Scientist: A proline flanked by two cysteines marks one loop of this site on diphthamide biosynthesis protein 3. The binder is an antibody Fv.

The target sequence: MAVFHDEVEIEDFQYDEDTETYFYPCPCGDNFSITKEDLENGEDVATCPSCSLIIKVIYDKVRGLLKGMGGVS

The starting design: VH: QVQLVQSGAEVKKPGASVKVSCKGSGYDFTQGLLHWVRQAPGQRLEWIGEIWPYNGKPRYNQKFKGRVTLTVDISASTAYMELSSLRSEDTAVYYCARIAFGRGGDDIWGQGTLVTVSS VL: DVVMTQSPLSLPVTPGEPASISCRSSQSLVAESGHTILNWYLQKPGQSPQLLIYGASNRASGVPDRFSGSGSGTDFTLKISRVEAEDVGVYYCMQAFVGPPTFGQGTKVEIK

This is the structural model for those sequences.
Amino acid sequence: MAVFHDEVEIEDFQYDEDTETYFYPCPCGDNFSITKEDLENGEDVATCPSCSLIIKVIYDKVRGLLKGMGGVS
Amino acid sequence: QVQLVQSGAEVKKPGASVKVSCKGSGYDFTQGLLHWVRQAPGQRLEWIGEIWPYNGKPRYNQKFKGRVTLTVDISASTAYMELSSLRSEDTAVYYCARIAFGRGGDDIWGQGTLVTVSS
Amino acid sequence: DVVMTQSPLSLPVTPGEPASISCRSSQSLVAESGHTILNWYLQKPGQSPQLLIYGASNRASGVPDRFSGSGSGTDFTLKISRVEAEDVGVYYCMQAFVGPPTFGQGTKVEIK
């Protein structure tokens, strides 16, 4: 069973249009990240490349912000 | 150089409020979380809460819920902690900090602000 | 909230001799990946806390190699191989792995 550091709503992430990636500050000083493509494929875990902590990404399926999220929840 | 500079010491009566400022310089103030931690005399460090200046959204230690408010003014590169309904137990040194909990050398702590609550 | 318990709370030492400080958490702090957020801080008299060890065992930048950390799960240890006069102060363990960050009670290290 994975132990999440935190649960964070997708609206609280910073979105980078150039890389199509969502970022949120990691306690280690790097960022958790998850790509738009990952979210569209049903992923809800953002990872930090430097320390391997994970956070659960919470998003509102009614908004349908990402492909594949509104129909499967 | 990266700095966090806090406002000066305060003396308050029970029931009052205090607002401590924390001005950042030498880095992008919107990058990373800013934490507030306090230390009562002879006691352990106690986390109050955090705020991400980028989105202004705070998170609080449940112990302080309803009494603490964390805000930021991005244009002034300044964060604020307001603690209301003060009690004598709130006498402490209050710190703001940029804590990199898993990276060495990245922690930046303010110099601390002594808040004294006495009748 | 995770409760962090340190022992001893007071540690008088002779310069040049080793010191050891224990920190126990009320629940496991180890992810399946093996990473954790278990830090050790030194607060010297009149100063803000200073990071010594992060991730249970990694020395922060500029920290002398006489400081080392070890442990996993619920039991963690900070060791100073040879205490120097500049090492006096209060040492804290802190976790930020699960829930809000929480600190131990502190261990006051002083020269006897």
């Amino acid at each position: 069973m994975a132990v999440f550091h935190d649960e964070v709503e997708i609206e609280d992430f910073q979105y980078d249009e150039d890389t199509e990636t969502y970022f949120y500050p990691c306690p280690c000083g790097d960022n958790f990240s998850i790509t738009k493509e990952d979210l569209e494929n049903g992923e809800d875990v953002a990872t930090c490349p430097s320390c391997s902590l994970i956070i659960k990404v919470i998003y509102d399926k009614v908004r349908g912000l990402l492909k594949g999220m509104g129909g499967v929840s | 150089q990266v700095q966090l500079v806090q406002s000066g010491a305060e003396v308050k009566k029970p029931g009052a409020s205090v607002k401590v400022s924390c001005k950042g310089s030498g880095y992008d103030f919107t990058q990373g979380l800013l934490h507030w931690v306090r230390q009562a005399p002879g006691q352990r460090l106690e986390w109050i809460g955090e705020i991400w200046p980028y989105n202004g959204k705070p998170r609080y230690n449940q112990k302080f819920k309803g009494r603490v408010t964390l805000t930021v003014d991005i244009s002034a590169s300044t964060a604020y902690m307001e603690l209301s309904s003060l009690r004598s137990e709130d006498t402490a040194v209050y710190y703001c900090a940029r804590i990199a909990f898993g990276r060495g050398g990245d922690d930046i702590w303010g110099q601390g602000t002594l808040v004294t609550v006495s009748s | 909230d995770v409760v962090m318990t340190q022992s001893p709370l007071s540690l008088p030492v002779t310069p040049g001799e080793p010191a050891s400080i224990s920190c126990r958490s009320s629940q496991s702090l180890v992810a399946e990946s093996g990473h954790t957020i278990l830090n050790w801080y030194l607060q010297k008299p009149g100063q803000s806390p200073q990071l010594l060890i992060y991730g249970a065992s990694n020395r922060a930048s500029g920290v002398p190699d006489r400081f080392s950390g070890s442990g996993s799960g619920t039991d963690f240890t900070l060791k100073i191989s040879r205490v120097e006069a500049e090492d006096v102060g209060v040492y804290y363990c802190m976790q930020a792995f699960v829930g809000p960050p929480t600190f131990g009670q502190g261990t006051k290290v002083e020269i006897k």

How are the variants judged?

Colleague: Every structure and outcome here comes from computational assessment of the interface, with nothing measured experimentally. Numbering runs sequentially along each chain. Binder residues are marked VH or VL, and unmarked ones are the target's.

Scientist: What happens in the first round, with VH F101A and VL H35Y?

Colleague: VH F101 lies against P27 and shares a backbone hydrogen bond with it, while VL H35 contacts C51 and bonds to its backbone. The pair is a predicted gain and becomes the baseline. VH A101 only grazes the target, but VH G102 gains a backbone bond to C28, VL Y35 covers C28 and C51, and VL I37 reaches C28. A closer fit around C28 may explain it, though neither substitution is isolated.

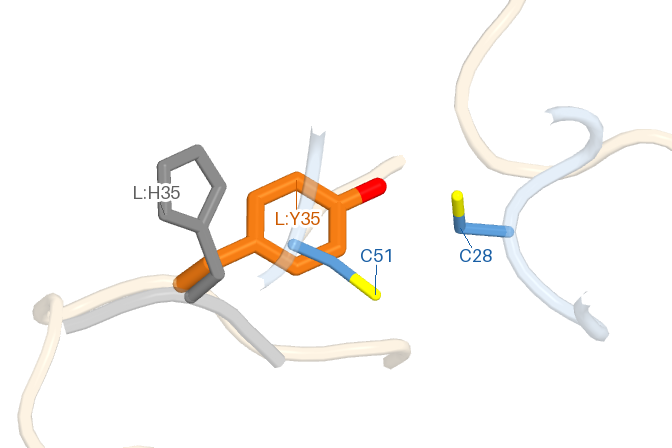
VL H35Y near C28 and C51, with the old binder overlaid on the new pose, the old side chain gray, the new orange and target residues blue. These views use one predicted model apiece and draw its polar contacts as dashes; some don't hold up in repeat predictions, and the text doesn't count them.

Scientist: And VH W52F/Y54Q, in CDR-H2?

Colleague: VH W52 spans F13, Q14, Y24 and P25, and VH Y54 rests on Q14. This variant is a poorer predicted binder, so the baseline stands. It cannot be placed reliably on the target, which leaves reduced aromatic surface as only a plausible cause.

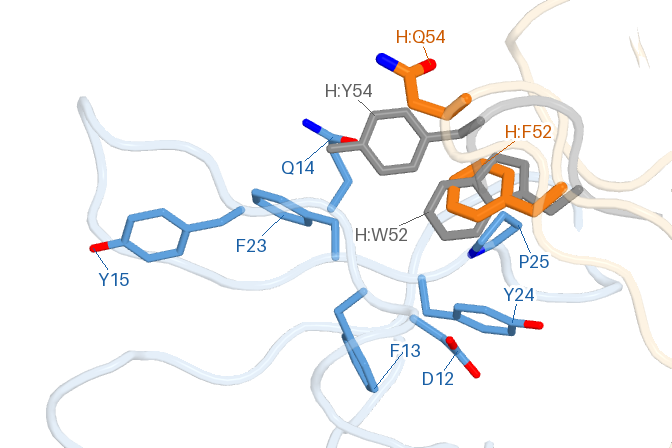
VH W52F/Y54Q beside F13, Q14, Y24 and P25.

Scientist: What about VH Y54Q/I99R?

Colleague: VH Y54 meets Q14, while VH I99 hardly reaches P27. A predicted loss follows, and neither is kept. VH Q54 still meets Q14, and VH R99 contacts C28 and G29, bonding to the C28 backbone. Despite other added contacts, VH G102 loses its bond to C28, so arginine may be displacing part of CDR-H3.

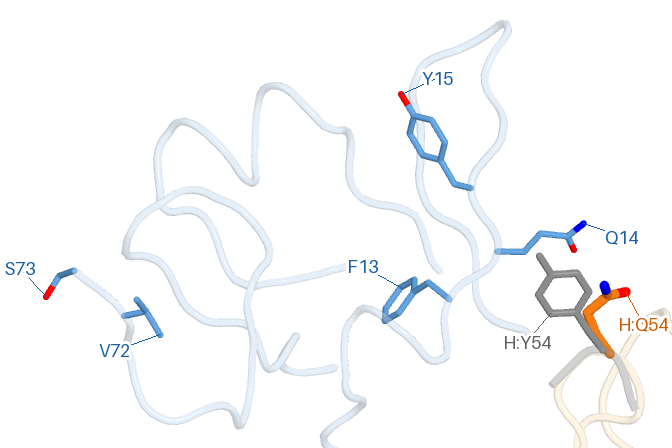
VH Y54Q with F13, Q14 and Y15.

Scientist: How does VH K57R fare alongside VL Y35D?

Colleague: VH K57 forms a salt bridge with D12, and VL Y35 covers C28 and C51. Together the substitutions give a better predicted binder, the new baseline. VH R57 keeps the bridge. VL D35 contacts C51 and hydrogen-bonds to both the side chain and backbone of S52, which VL S33 also engages. Either that polar network or arginine's broader charged group could be responsible.

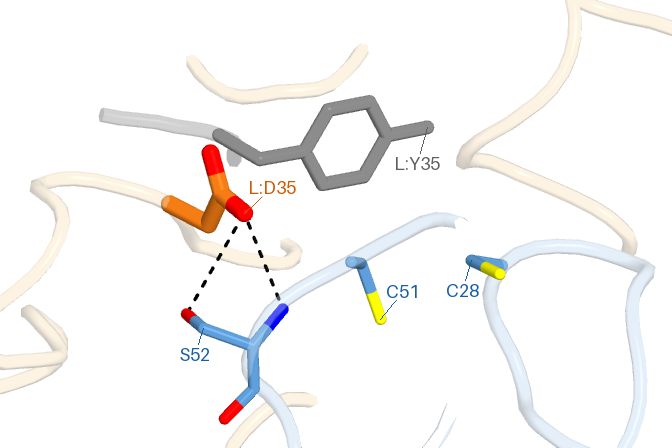
VL Y35D beside C28, C51 and S52.

Scientist: What comes of VH Y54F with VL I37T?

Colleague: VH Y54 sits on Q14, and VL I37 nestles among P27, C28 and L53. The round ends in a predicted loss and is set aside. VH F54 retains Q14, but VL T37 keeps only L53. A smaller, more polar side chain probably suits that nonpolar patch less well, although the missing tyrosine hydroxyl could contribute.

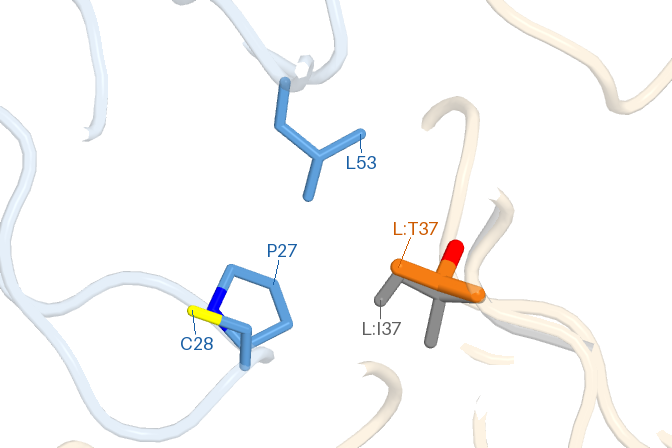
VL I37T with P27, C28 and L53.

Scientist: And VH R57S alone?

Colleague: VH R57 pairs with the charge on D12. Serine makes a poorer predicted binder, so arginine stays. VH S57 still hydrogen-bonds to D12, but the salt bridge goes, as do several VL contacts with S52. This acidic spot seems to prefer a long, positive partner.

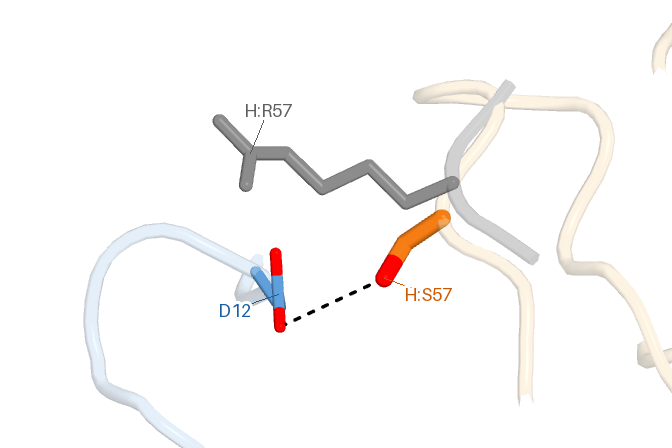
VH R57S beside D12.

Scientist: What does VL D35N do?

Colleague: VL D35 touches C51 and bonds to the side chain and backbone of S52. Its amide counterpart brings a predicted loss and is dropped. VL N35 bonds to the C51 backbone instead, perhaps because replacing an acceptor oxygen with a donor group redirects the side chain.

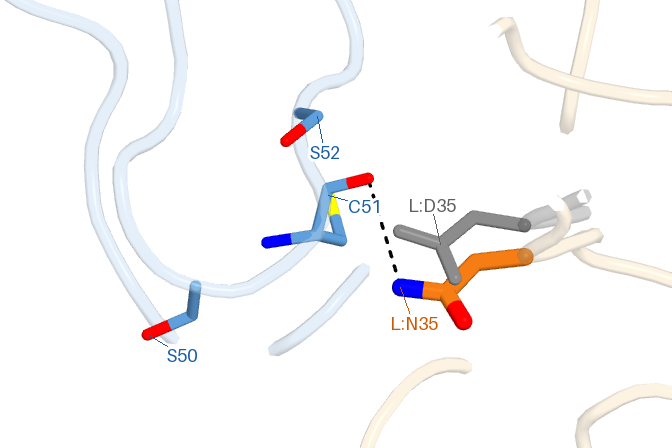
VL D35N near S50, C51 and S52.

Scientist: What about VH R103P, in CDR-H3?

Colleague: VH R103 lies against G29 and shares a backbone bond with C28. Proline yields a predicted gain and joins the baseline. It fits against C28 and S50, and in this design VH G104 makes a backbone bond to C28. Proline restricts backbone motion, so it may hold the loop in a suitable shape.

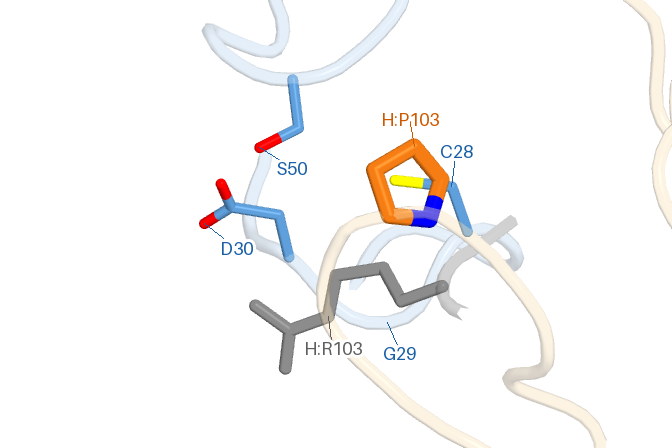
VH R103P among C28, G29, D30 and S50.

Scientist: How does VL D35I compare?

Colleague: VL D35 still has its C51 contact and S52 bonds. Predicted binding is essentially unchanged, and the baseline keeps aspartate. VL I35 merely skims the loop from S50 to L53, and VL S33 loses its S52 bond. That network therefore looks dispensable, and the contacts do not explain why isoleucine is tolerated when asparagine is not.

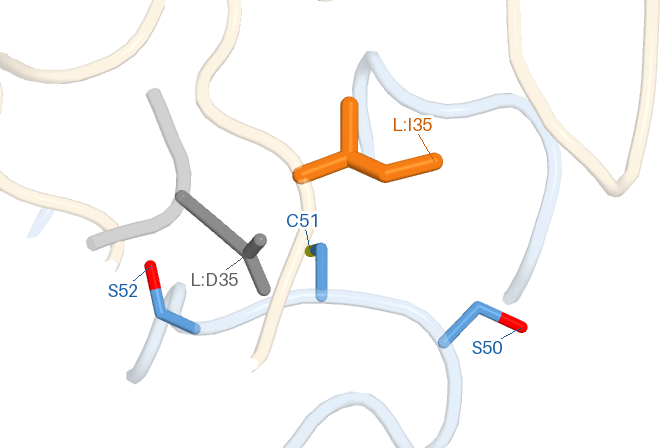
VL D35I beside S50, C51 and S52.

Scientist: And VH A101F/G105R?

Colleague: Both small residues are at the edge of contact, VH A101 near P27 and C28, VH G105 near C28 and G29. The predicted loss is large, so both stay small. VH F101 regains its P27 contacts and VH R105 meets G29, but VL I37 leaves P27 and VL D35 loses part of its hold on S52. Added CDR-H3 bulk may crowd VL away.

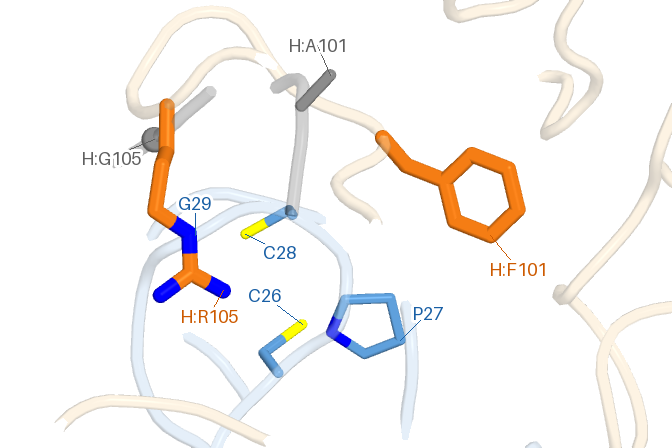
VH A101F/G105R against C26, P27, C28 and G29.

Scientist: What follows from VH R59G?

Colleague: VH R59 makes a salt bridge with D6. With glycine the design is a far poorer predicted binder, and the baseline holds. No dependable arrangement of the complex emerges, but this single substitution shows the arginine matters in the predictions, probably through its charge.

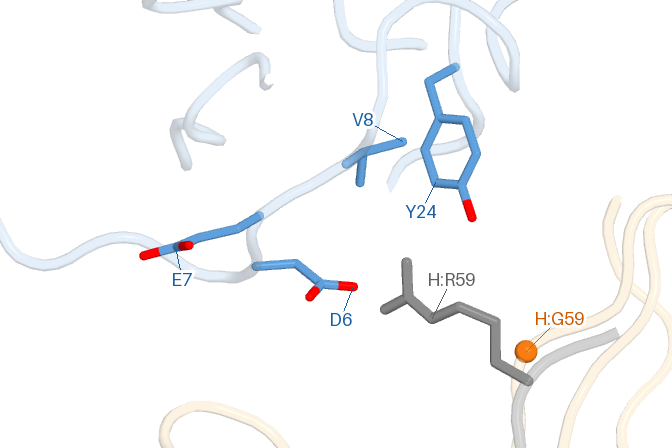
VH R59G overlaid on the earlier pose, with D6, E7, V8 and Y24.

Scientist: How about VH L33V/A100M?

Colleague: VH L33 leans on P25, and VH A100 bonds to G29, backbone to backbone. A large predicted loss rules the pair out. The modelled placement is too uncertain to read contacts from. Valine might fall short of P25, or methionine might obstruct the backbone's approach.

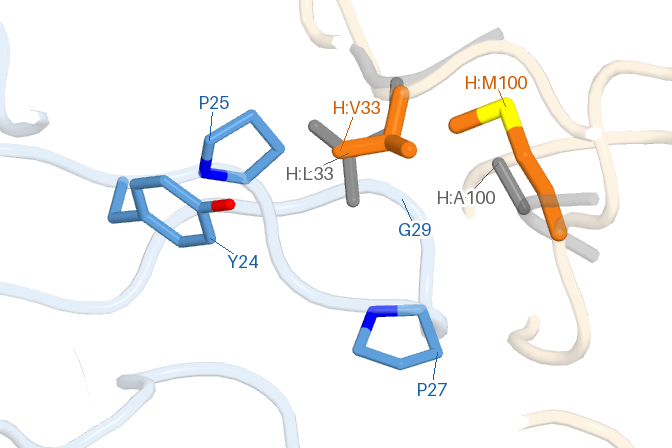
VH L33V/A100M with Y24, P25, P27 and G29.

Scientist: And VH L33I/W52I?

Colleague: Both original residues touch P25, with VH W52 also covering F13, Q14 and Y24. This is a much poorer predicted binder and goes no further. Its position on the target is unresolved. Two beta-branched side chains plausibly fail to reproduce the surface that leucine and a flat indole offer.

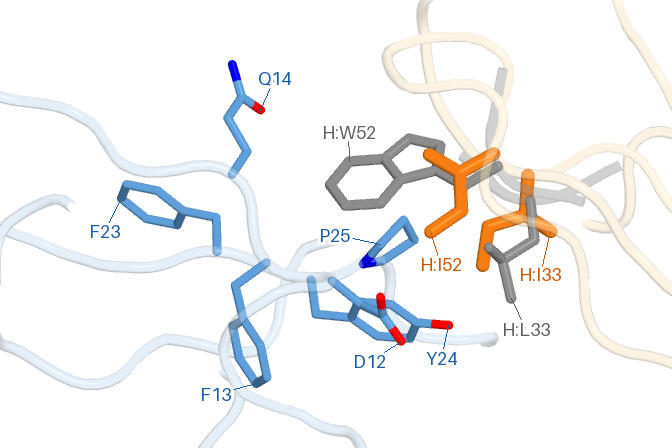
VH L33I/W52I overlaid on the earlier pose, near F13, Q14, Y24 and P25.

Scientist: What does VH W52M/N55R give?

Colleague: VH W52 covers that same patch, and VH N55 bonds to the D12 backbone. The result is a large predicted loss, leaving the baseline intact. VH M52 keeps Y24 and P25 but gives up F13 and Q14, while VH R55 touches D12 and bonds to the E11 backbone. Incomplete coverage is a likely cause, though the relocated bond may matter too.

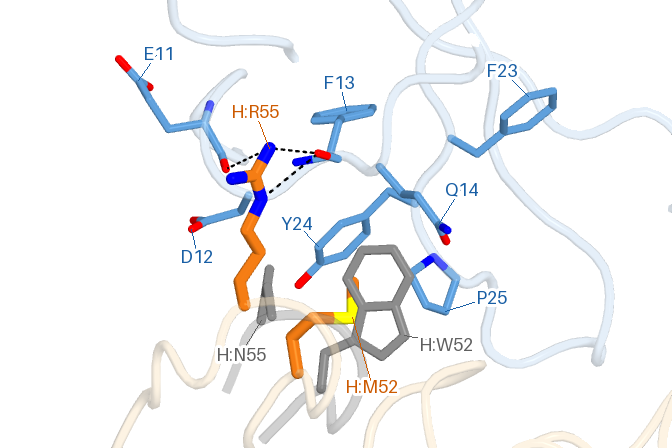
VH W52M/N55R with E11, D12, F13, Q14, Y24 and P25.

Scientist: And VH Y54R by itself?

Colleague: VH Y54 lays its ring on Q14. Arginine there makes a far poorer predicted binder and is not retained. It still contacts Q14, but the binder shifts, and VL S33 and VL D35 lose contacts with S52. The ring may help set the orientation of the whole Fv.

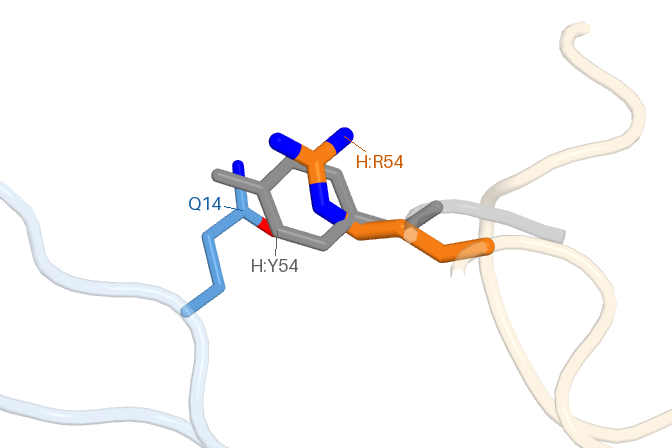
VH Y54R beside Q14.

Scientist: What happens with VH A100W and VL F97L?

Colleague: VH A100 has its backbone bond to G29. VL F97 lies against V3 and L53, and its backbone bonds to H5. The predicted loss is again large, and neither carries forward. With no trustworthy model of the complex, I can only suggest that tryptophan crowds the approach to G29 or that leucine covers V3 and L53 less well.

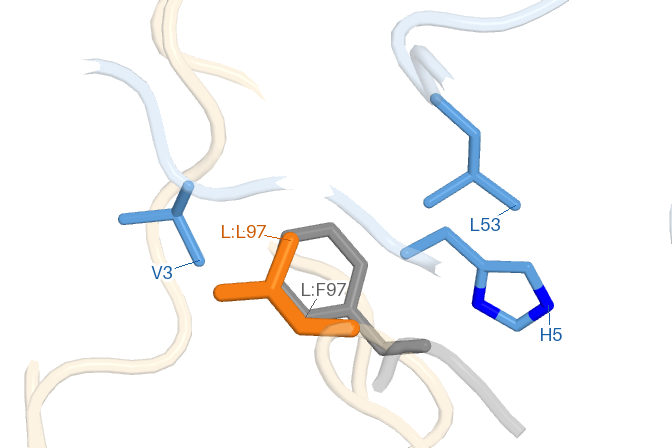
VL F97L with V3, H5 and L53.

Scientist: How about VH Y54F with VL D35Y?

Colleague: VH Y54 contacts Q14, and VL D35 engages C51 and S52. Predicted binding stays about level, so the baseline remains. VH F54 keeps Q14, while VL Y35 touches only C51 and the S52 bonds disappear. Unless the effects cancel, neither those bonds nor the VH Y54 hydroxyl is essential. That also points tentatively to VL I37T as the trouble in the earlier round with VH Y54F.

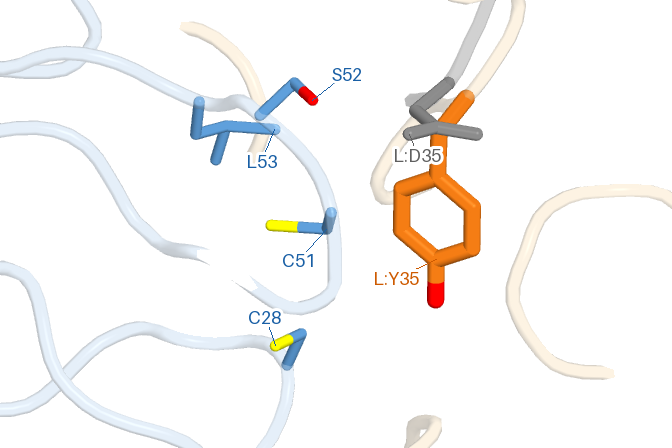
VL D35Y near C28, C51, S52 and L53.

Scientist: Which design ranks highest overall?

Colleague: The one carrying VH K57R/F101A/R103P and VL H35D. It is a far better predicted binder than the start, with moderate confidence in its modelled interface.

Its sequence: VH: QVQLVQSGAEVKKPGASVKVSCKGSGYDFTQGLLHWVRQAPGQRLEWIGEIWPYNGRPRYNQKFKGRVTLTVDISASTAYMELSSLRSEDTAVYYCARIAAGPGGDDIWGQGTLVTVSS VL: DVVMTQSPLSLPVTPGEPASISCRSSQSLVAESGDTILNWYLQKPGQSPQLLIYGASNRASGVPDRFSGSGSGTDFTLKISRVEAEDVGVYYCMQAFVGPPTFGQGTKVEIK

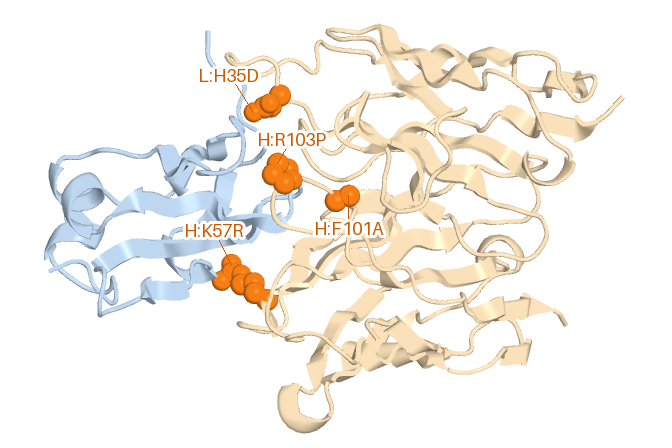
The final complex, with the target pale blue, the binder pale orange and side chains that differ from the start as orange spheres.

Scientist: So what does this target want from a binder?

Colleague: The predictions favor arginines at VH 57 and VH 59, the first facing E9 and D12, the second D6. They also favor tryptophan at VH 52 across F13, Q14, Y24 and P25, and an aromatic ring at VH 54 on Q14. VH L33, VL I37 and VL F97 supply further nonpolar contact, although they, like VH W52, change only in pairs, so their individual importance is inferred.

Around P27, C28 and G29, the predictions favor a compact CDR-H3 that bonds through its backbone, with small residues at VH 100, VH 101 and VH 105 and proline at VH 103. VL 35 is more permissive, accepting aspartate, isoleucine and apparently tyrosine, though asparagine is disfavored. They argue against adding bulk to CDR-H3, trimming the aromatic and nonpolar contacts, or removing the positive charges opposite the target's acidic residues.